Designing a nanobody against a Bacteroidota BACON domain-containing protein

Target, the BACON domain-containing protein: MWKYFMIILTAMCCVCCKEKNTLPLKISTRQIEVAKAGGEYNVTITGDKWWLLPYVMIDRKYIDEVKVSYEGEGNKKLPVKIEGEWFTLLQKDNETLYIKIAGNDTGKDRTLLILLQSYNYFPDVLVIQKGK

Starting nanobody, numbered sequentially: QVQLVESGGGLVQAGGSLRLSCAASGSTDILYPMGWYRQAPGKQRELVAVIYPFGYTFYADSVEGRSTISSDNAKNTVYLQLSSLKPEDTAVYYCNARYFSSDEIGEQLEYWGQGTQVTVSS

Co-folded model of the target and the binder:
């Protein structure tokens, strides 16, 4: 009866142990709408190891004219902070992406696509900021 | 329509080397990021190596130090050089490319090749 429930749990555990990092990340939001004045935001990301890619997309164009800070040693260094002209991205801890957006004085809406990686997965977070 | 065609697979002795190629057709630009995945019998597909915009690269631990990914933009082709091959590297190797749609911000498009077999004999 309930004792055989434990057998099912054991089988599910064995299946999970066979699979290597195949579960998707849990990301609290994939889109942030930001007022003209800017703001600061935290996105919660759980489920597996993740890291920033060392470039972004701004208004649908790949941009690497940013300052990237890395952590780790040797060939295992991974980006943890990206600073652009109007944004700062920081992996604050293993579960938190911090996003700071400066005020938008351009008069036009602008977008920032934050690019992430977790082994086989390449999720993103879209920031849309008003210009007016 | 973008199509990815892999080549360069085959049978090789342990300790040997192979160069895999992935040619993209149907696009005038190289699709980034592009990369290689592999799938051994009875296992899930796993990432091997990726080349990103601006020439950044990522390697899985299992092939780090034994592989090099590179691109030739003039040929719309990405290469994976494998060396010091081991029997556990035996798999079908798949090329993958991603890019973001010009029609909608944040929409990723993904393309897979049909695969090329790599067999490493002991």
């Amino acid at each position: 009866m309930w004792k055989y429930f434990m057998i099912i749990l054991t089988a599910m555990c064995c299946v999970c142990c066979k699979e290597k990092n195949t579960l998707p990340l849990k990301i609290s939001t994939r889109q942030i709408e930001v007022a003209k004045a800017g703001g600061e935001y935290n996105v919660t990301i759980t489920g597996d190891k993740w890291w920033l890619l060392p470039y972004v997309m701004i208004d649908r164009k790949y941009i690497d004219e940013v300052k990237v800070s890395y952590e780790g040693e040797g060939n295992k260094k991974l980006p943890v902070k990206i600073e652009g002209e109007w944004f700062t991205l920081l992996q604050k801890d293993n579960e938190t992406l911090y996003i700071k957006i400066a005020g938008n004085d351009t008069g036009k809406d602008r977008t920032l696509l934050i690019l992430l990686q977790s082994y086989n997965y390449f999720p993103d977070v879209l920031v849309i900021q008003k210009g007016k | 329509q973008v199509q990815l065609v892999e080549s360069g697979g085959g049978l090789v002795q342990a300790g040997g080397s192979l160069r895999l190629s992935c040619a993209a057709s149907g696009s005038t630009d190289i699709l980034y990021p592009m990369g290689w995945y592999r799938q051994a019998p009875g296992k899930q597909r796993e990432l091997v190596a990726v080349i990103y915009p601006f020439g950044y690269t990522f390697y899985a631990d299992s092939v780090e130090g034994r592989s090099t990914i590179s691109s030739d933009n003039a040929k719309n082709t990405v290469y994976l050089q494998l060396s010091s091959l081991k029997p556990e590297d035996t798999a079908v190797y798949y090329c993958n490319a991603r890019y973001f749609s010009s029609d909608e911000i944040g929409e990723q498009l993904e393309y897979w090749g049909q695969g090329t077999q790599v067999t490493v004999s002991s």

Nothing here was measured in a lab: the structures and all effects on binding are a model's predictions.

1. What happens when the nanobody's Tyr56 goes to Glu and Ser102 to Glu? Prediction: binding weakens relative to the parent, the best design so far, which here is the starting one. In CDR2, Tyr56 rests against target Pro54 and Tyr55, while Glu finds no lasting partner. In CDR3, residue 102 loses its backbone hydrogen bond to target Arg60, and the nanobody shifts. Either mutation could be responsible.

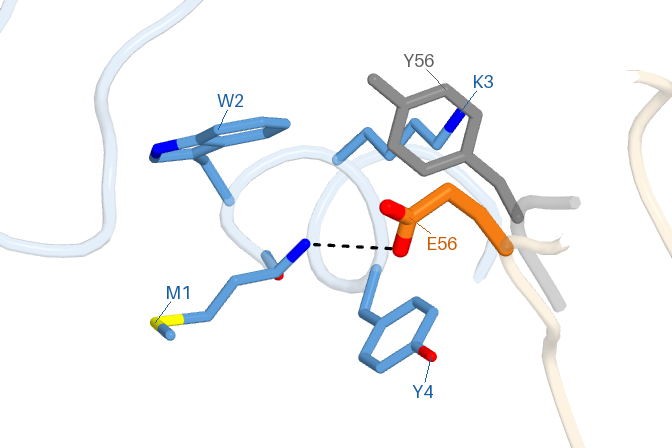
Tyr56 to Glu with target Met1, Trp2, Lys3 and Tyr4; in all close-ups the old side chain is gray, the new one orange and the target's residues blue. In every panel, a dashed line is a polar contact in that particular model; the text follows the consensus of the predictions, so the two can differ.

2. How does the nanobody fare with Phe54 to Tyr and Gly106 to Phe? Prediction: it is far less likely to bind, by the model. The parent's Phe54, in CDR2, lies against target Tyr55, Tyr62, Ile63 and Asp64, while Gly106, in CDR3, grazes target Leu113 and Asp124. Both mutations add bulk, so crowding is plausible, but the mutant has no reliable pose to inspect.

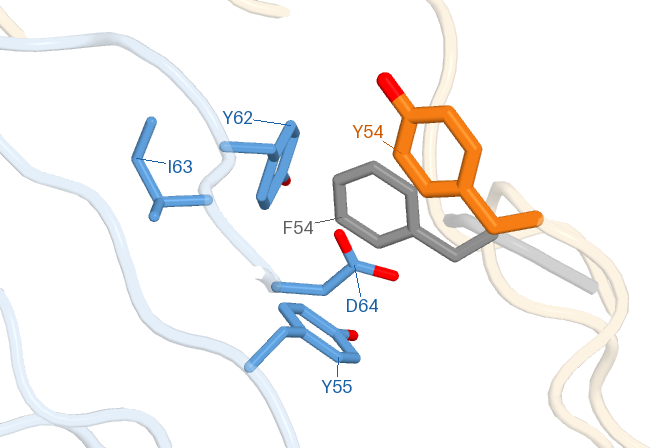
Phe54 to Tyr, with target Tyr55, Tyr62, Ile63 and Asp64.

3. What does Tyr52 to Phe do in CDR2? Prediction: it is expected to enhance affinity. The ring keeps its contacts with target Leu53, Tyr55 and Phe122 but gives up a hydrogen bond to target Gln117. As the pose adjusts, nanobody Tyr32 trades its backbone hydrogen bond to target Tyr62 for packing, and framework Leu47 reaches target Asn120. This largely hydrophobic patch may suit a ring without a hydroxyl. The mutant becomes the parent.

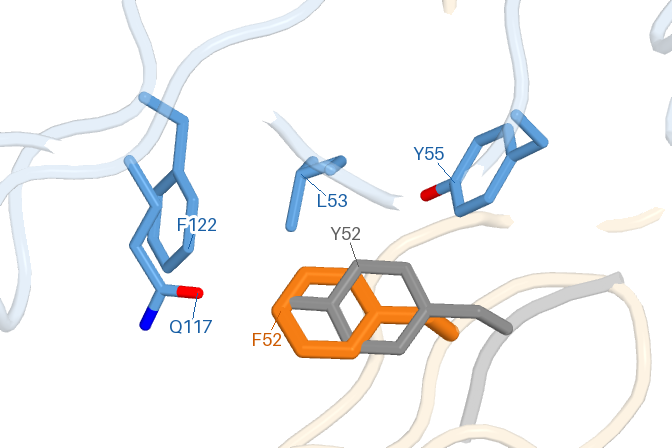
Tyr52 to Phe, with target Leu53, Tyr55, Gln117 and Phe122.

4. What about Pro53 to Gln with Tyr56 to Arg, both in CDR2? Prediction: the pair is damaging. The nanobody docks differently. Residue 53 leaves target Tyr55 and Tyr62 for Tyr121 and the backbone of Phe122. Residue 56 leaves target Pro54 and Tyr55 and forms, among other contacts, a salt bridge with target Asp124. The new polar bonds apparently do not repay the loss of the original fit.

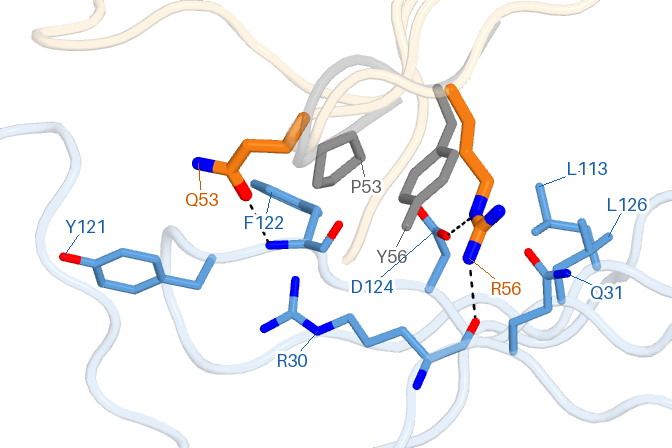
Pro53 to Gln and Tyr56 to Arg, with target Arg30, Tyr121, Phe122, Asp124 and Leu126.

5. How does Phe54 to Thr affect the nanobody? Prediction: binding is greatly weakened. Thr still touches target Tyr55 and Tyr62 but not Ile63 or Asp64. The pose shifts, separating nanobody Pro53 from target Tyr55 and nanobody Ile105 from target Arg60. A small polar side chain probably cannot cover the surface that the ring does.

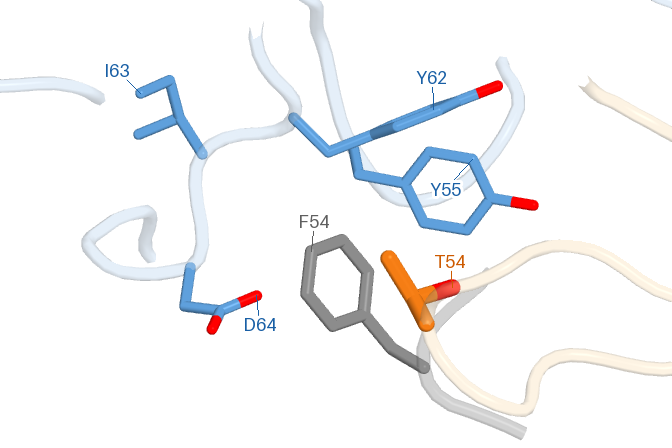
Phe54 to Thr, with target Tyr55, Tyr62, Ile63 and Asp64.

6. What comes of Pro33 to Phe in CDR1 with Phe58 to Tyr in CDR2? Prediction: the combination is advantageous. Residue 33 still meets target Phe122, now with an aromatic ring, and residue 58 keeps target Trp51 while adding Gln117, a polar neighbor that may suit its hydroxyl. Elsewhere some packing is lost, but the backbones of nanobody Leu31 and Asp103 gain hydrogen bonds to target Tyr62 and Arg60, respectively. Both mutations carry forward, their separate contributions unknown.

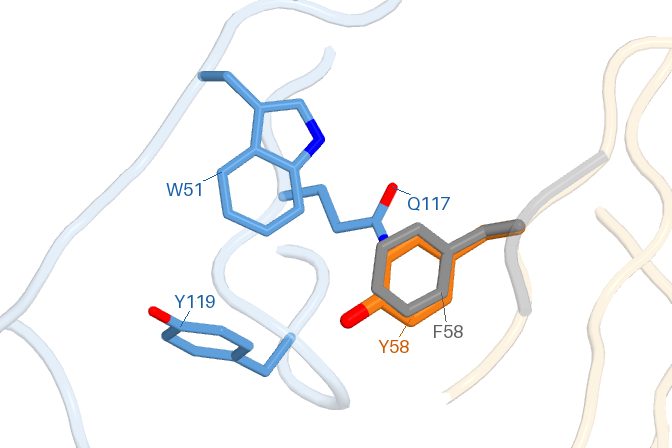
Phe58 to Tyr, with target Trp51, Gln117 and Tyr119.

7. What follows from Tyr32 to Trp in CDR1 and Gly55 to Asp in CDR2? Prediction: binding strengthens. Like Tyr, Trp32 sits against target Leu53, Leu115 and Phe122, but the larger ring also reaches target Tyr62 and hydrogen-bonds to target Tyr55. Nanobody residue 55 has no steady target contact before or after. The contacts point to Trp, though this mutant cannot separate the two. Both join the parent.

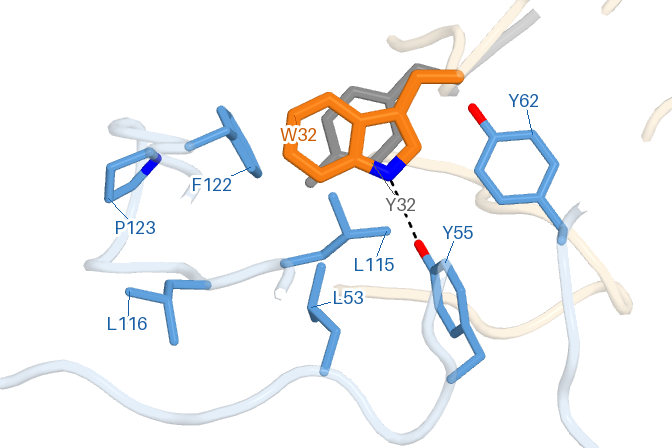
Tyr32 to Trp, with target Leu53, Tyr55, Tyr62, Leu115 and Phe122.

8. How do Phe54 to Asp and Tyr56 to His play out in CDR2? Prediction: they are severely damaging. The model cannot place this mutant with confidence. The parent's two rings together cover target Pro54, Tyr55, Tyr62, Ile63 and Asp64. An Asp at nanobody position 54 would remove hydrophobic surface and might be repelled by target Asp64, though His could also contribute.

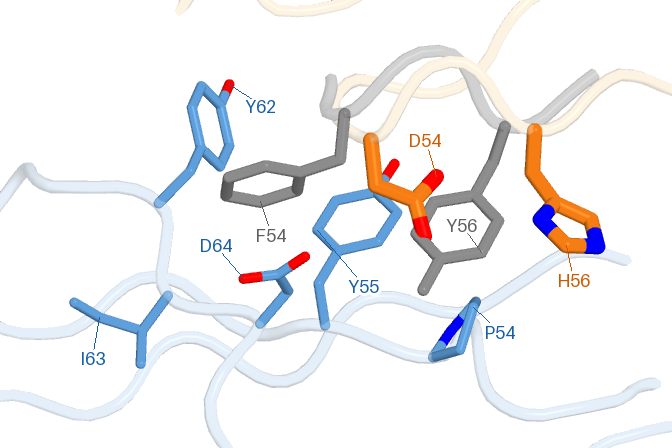
Phe54 to Asp and Tyr56 to His, with target Pro54, Tyr55, Tyr62, Ile63 and Asp64.

9. What if the nanobody takes Phe33 to Pro and Tyr58 to Gln? Prediction: affinity is expected to fall sharply. Pro33 still touches target Phe122, and Gln58 hydrogen-bonds to target Gln117, but the contact with target Trp51 disappears. The pose shifts, and nanobody Leu31 and Trp32 lose their hydrogen bonds. Pro33 was present in earlier parents, which casts some suspicion on the missing ring at 58.

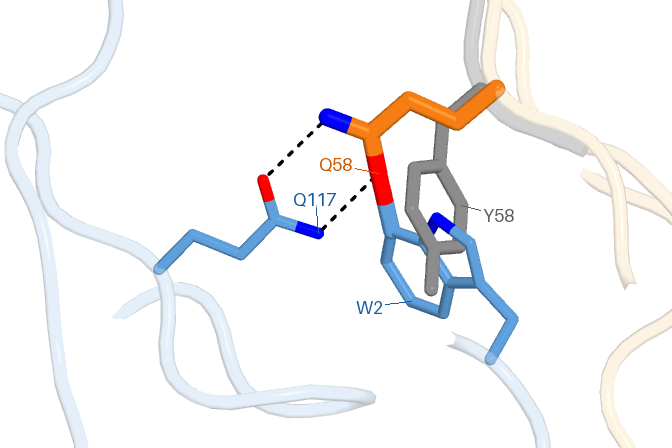
Tyr58 to Gln, with target Trp2 and Gln117.

10. What is the effect of Tyr56 to Arg with Phe100 to Ala? Prediction: the nanobody is much less likely to bind, by the model, which finds no convincing pose. In the parent, CDR3's Phe100 covers target Met57, Leu113, Leu115 and Asp124. Ala would probably leave that mostly hydrophobic patch bare, but Tyr56's ring is lost from target Pro54 and Tyr55 too, so the cause is uncertain.

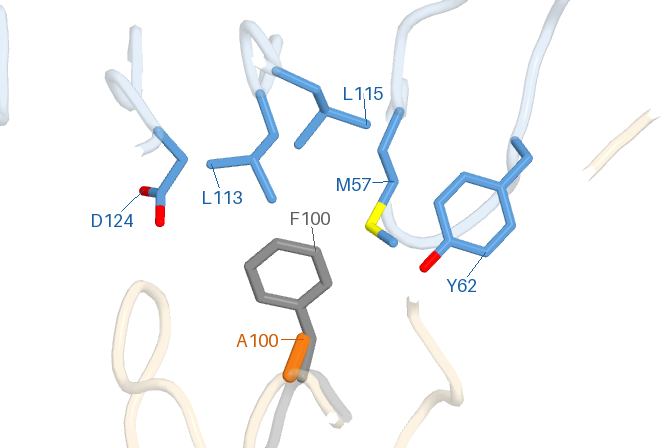
Phe100 to Ala, with target Met57, Tyr62, Leu113, Leu115 and Asp124.

11. What does the nanobody make of Phe54 to Trp? Prediction: binding weakens. Trp touches the same target residues as Phe, namely Tyr55, Tyr62, Ile63 and Asp64, so the contacts do not explain the result. Given the larger loss with Thr, the site may want a ring and fit one of Phe's size best.

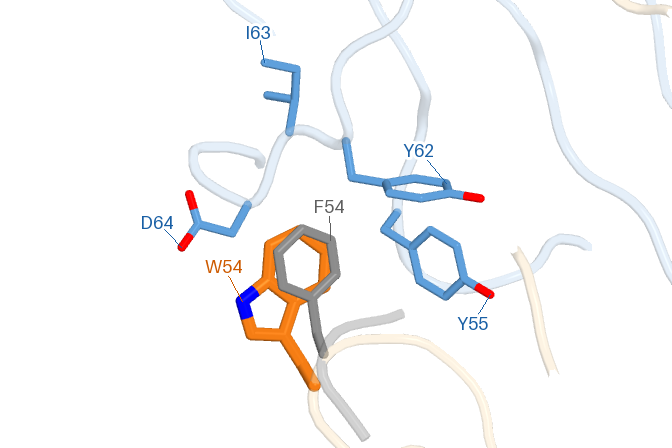
Phe54 to Trp, with target Tyr55, Tyr62, Ile63 and Asp64.

12. How about Tyr58 to Lys in CDR2 and Ser101 to Thr in CDR3? Prediction: the pair is highly damaging. No trustworthy pose emerges. Lys removes the ring that lies against target Trp51 and Gln117, while Thr adds a branch where the nanobody backbone hydrogen-bonds to target Arg60. Either could unsettle the interface.

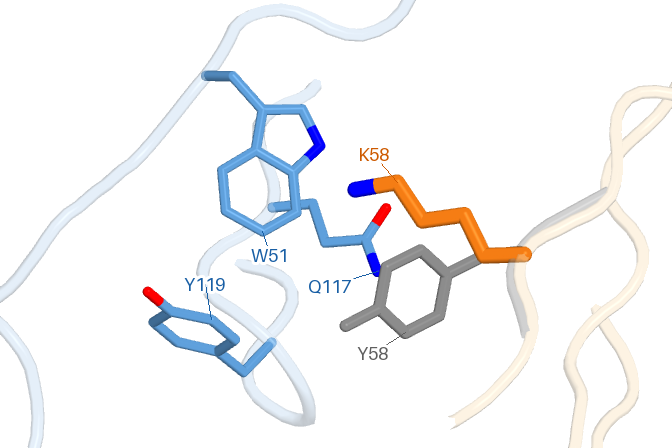
Tyr58 to Lys, with target Trp51, Gln117 and Tyr119.

13. What happens with Trp32 to Tyr alone in CDR1? Prediction: this reversal is expected to reduce affinity. Tyr holds on to target Leu53 and Leu115 but loses Tyr62, Phe122 and the hydrogen bond to Tyr55. Because nanobody Asp55 stays in place, this isolates a benefit of Trp32, probably from its broader ring and hydrogen-bonding NH.

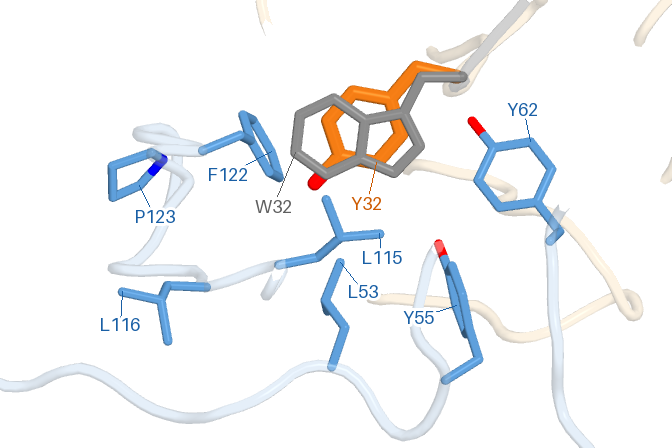
Trp32 to Tyr, with target Leu53, Tyr55, Tyr62, Leu115 and Phe122.

14. What does Gly106 to Pro do in CDR3? Prediction: it is tolerated, with about the same outcome as the parent. Gly only brushes target Leu113 and Asp124, and Pro only Leu113 and Leu126. Nanobody Ser101 and Ile105 lose contact with target Arg60 at no evident cost, suggesting some slack in this loop. The parent keeps Gly.

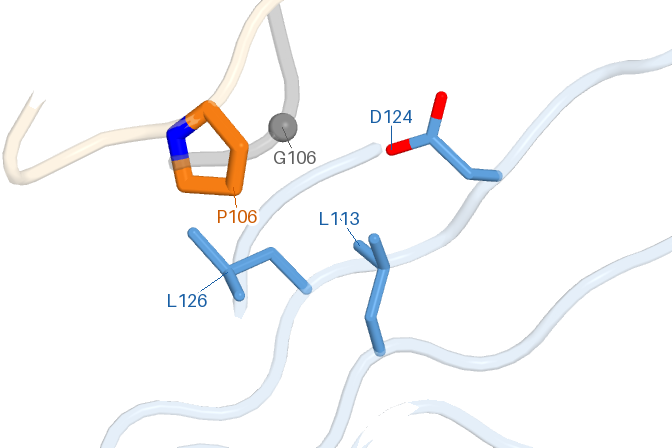
Gly106 to Pro, with target Leu113, Asp124 and Leu126.

15. Where do Ile30 to Asn in CDR1 and Phe54 to Val in CDR2 lead? Prediction: binding is much weaker. Ile30 leans on target Arg60 and Tyr62, whereas Asn only skims Tyr62. Val54 keeps target Tyr55 and Asp64 but loses Tyr62 and Ile63, and the pose shifts. Both mutations strip packing from target Tyr62, so they may share the cost.

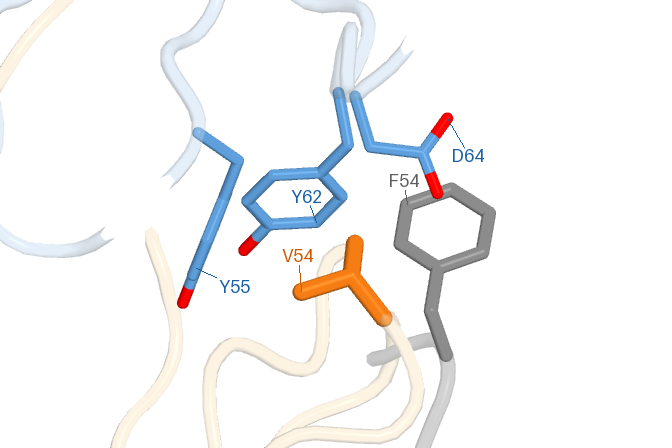
Phe54 to Val, with target Tyr55, Tyr62 and Asp64.

16. How does the nanobody respond to Phe33 to Ser with Tyr58 to Trp? Prediction: it is less likely to bind, by the model. Trp58 adds target Tyr119 to Trp51 and Gln117. Ser33 loses target Phe122, which nanobody Leu47 and Arg98 now touch. The missing ring at 33 may outweigh these gains, or Trp may fit less well than its contacts suggest.

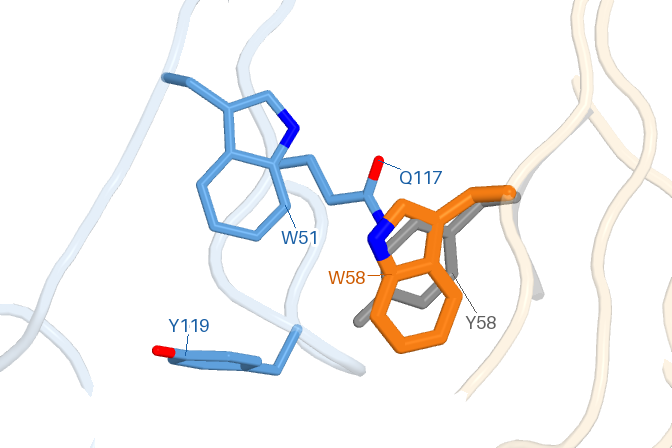
Tyr58 to Trp, with target Trp51, Gln117 and Tyr119.

17. What about Phe100 to Tyr in CDR3? Prediction: affinity is essentially unchanged. The ring still covers target Met57, Leu113, Leu115 and Asp124, and now hydrogen-bonds to Asp124. That bond may only repay the cost of taking the hydroxyl out of water. The parent keeps Phe.

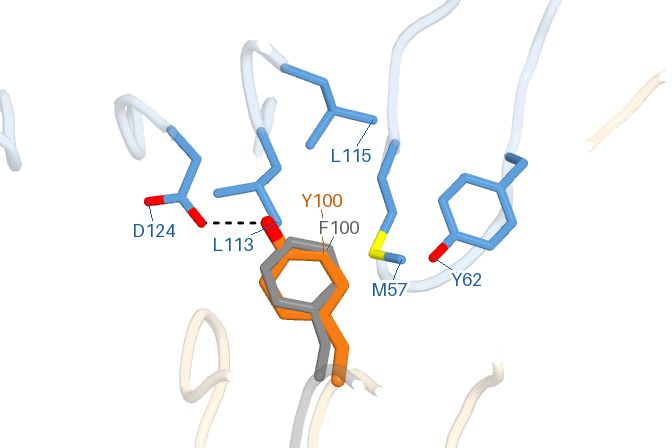
Phe100 to Tyr, with target Met57, Tyr62, Leu113, Leu115 and Asp124.

The best design is mutant 7, which carries Tyr32 to Trp, Pro33 to Phe, Tyr52 to Phe, Gly55 to Asp and Phe58 to Tyr. Its interface is modelled with confidence, and it is predicted to be far more likely to bind than the starting nanobody.

Final nanobody: QVQLVESGGGLVQAGGSLRLSCAASGSTDILWFMGWYRQAPGKQRELVAVIFPFDYTYYADSVEGRSTISSDNAKNTVYLQLSSLKPEDTAVYYCNARYFSSDEIGEQLEYWGQGTQVTVSS

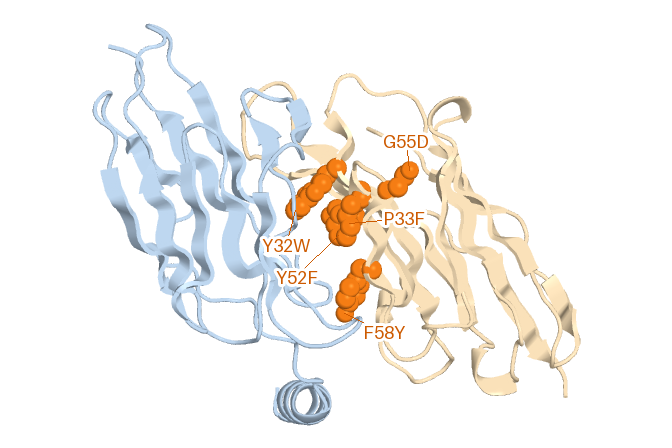
The final complex, with the target pale blue, the nanobody pale orange and the side chains that differ from the start as orange spheres.

For this target, the predictions favor aromatic rings from all three CDRs. Single mutations support Trp at nanobody position 32, bridging target Leu53, Tyr55, Tyr62, Leu115 and Phe122; Phe at 52, against target Leu53, Tyr55 and Phe122; and Phe at 54, across target Tyr55, Tyr62, Ile63 and Asp64. Position 100 takes Phe or Tyr over target Met57, Leu113 and Leu115. Paired mutations more tentatively favor Phe33 against target Phe122, Tyr56 against target Pro54 and Tyr55, and Tyr58 against target Trp51 and Gln117.

The predictions argue against replacing these rings with small or charged side chains, and against changing the nanobody's Phe54, even to a larger ring. An extra hydrogen bond or salt bridge is no guarantee of a predicted gain: this surface appears to reward well-fitted packing most.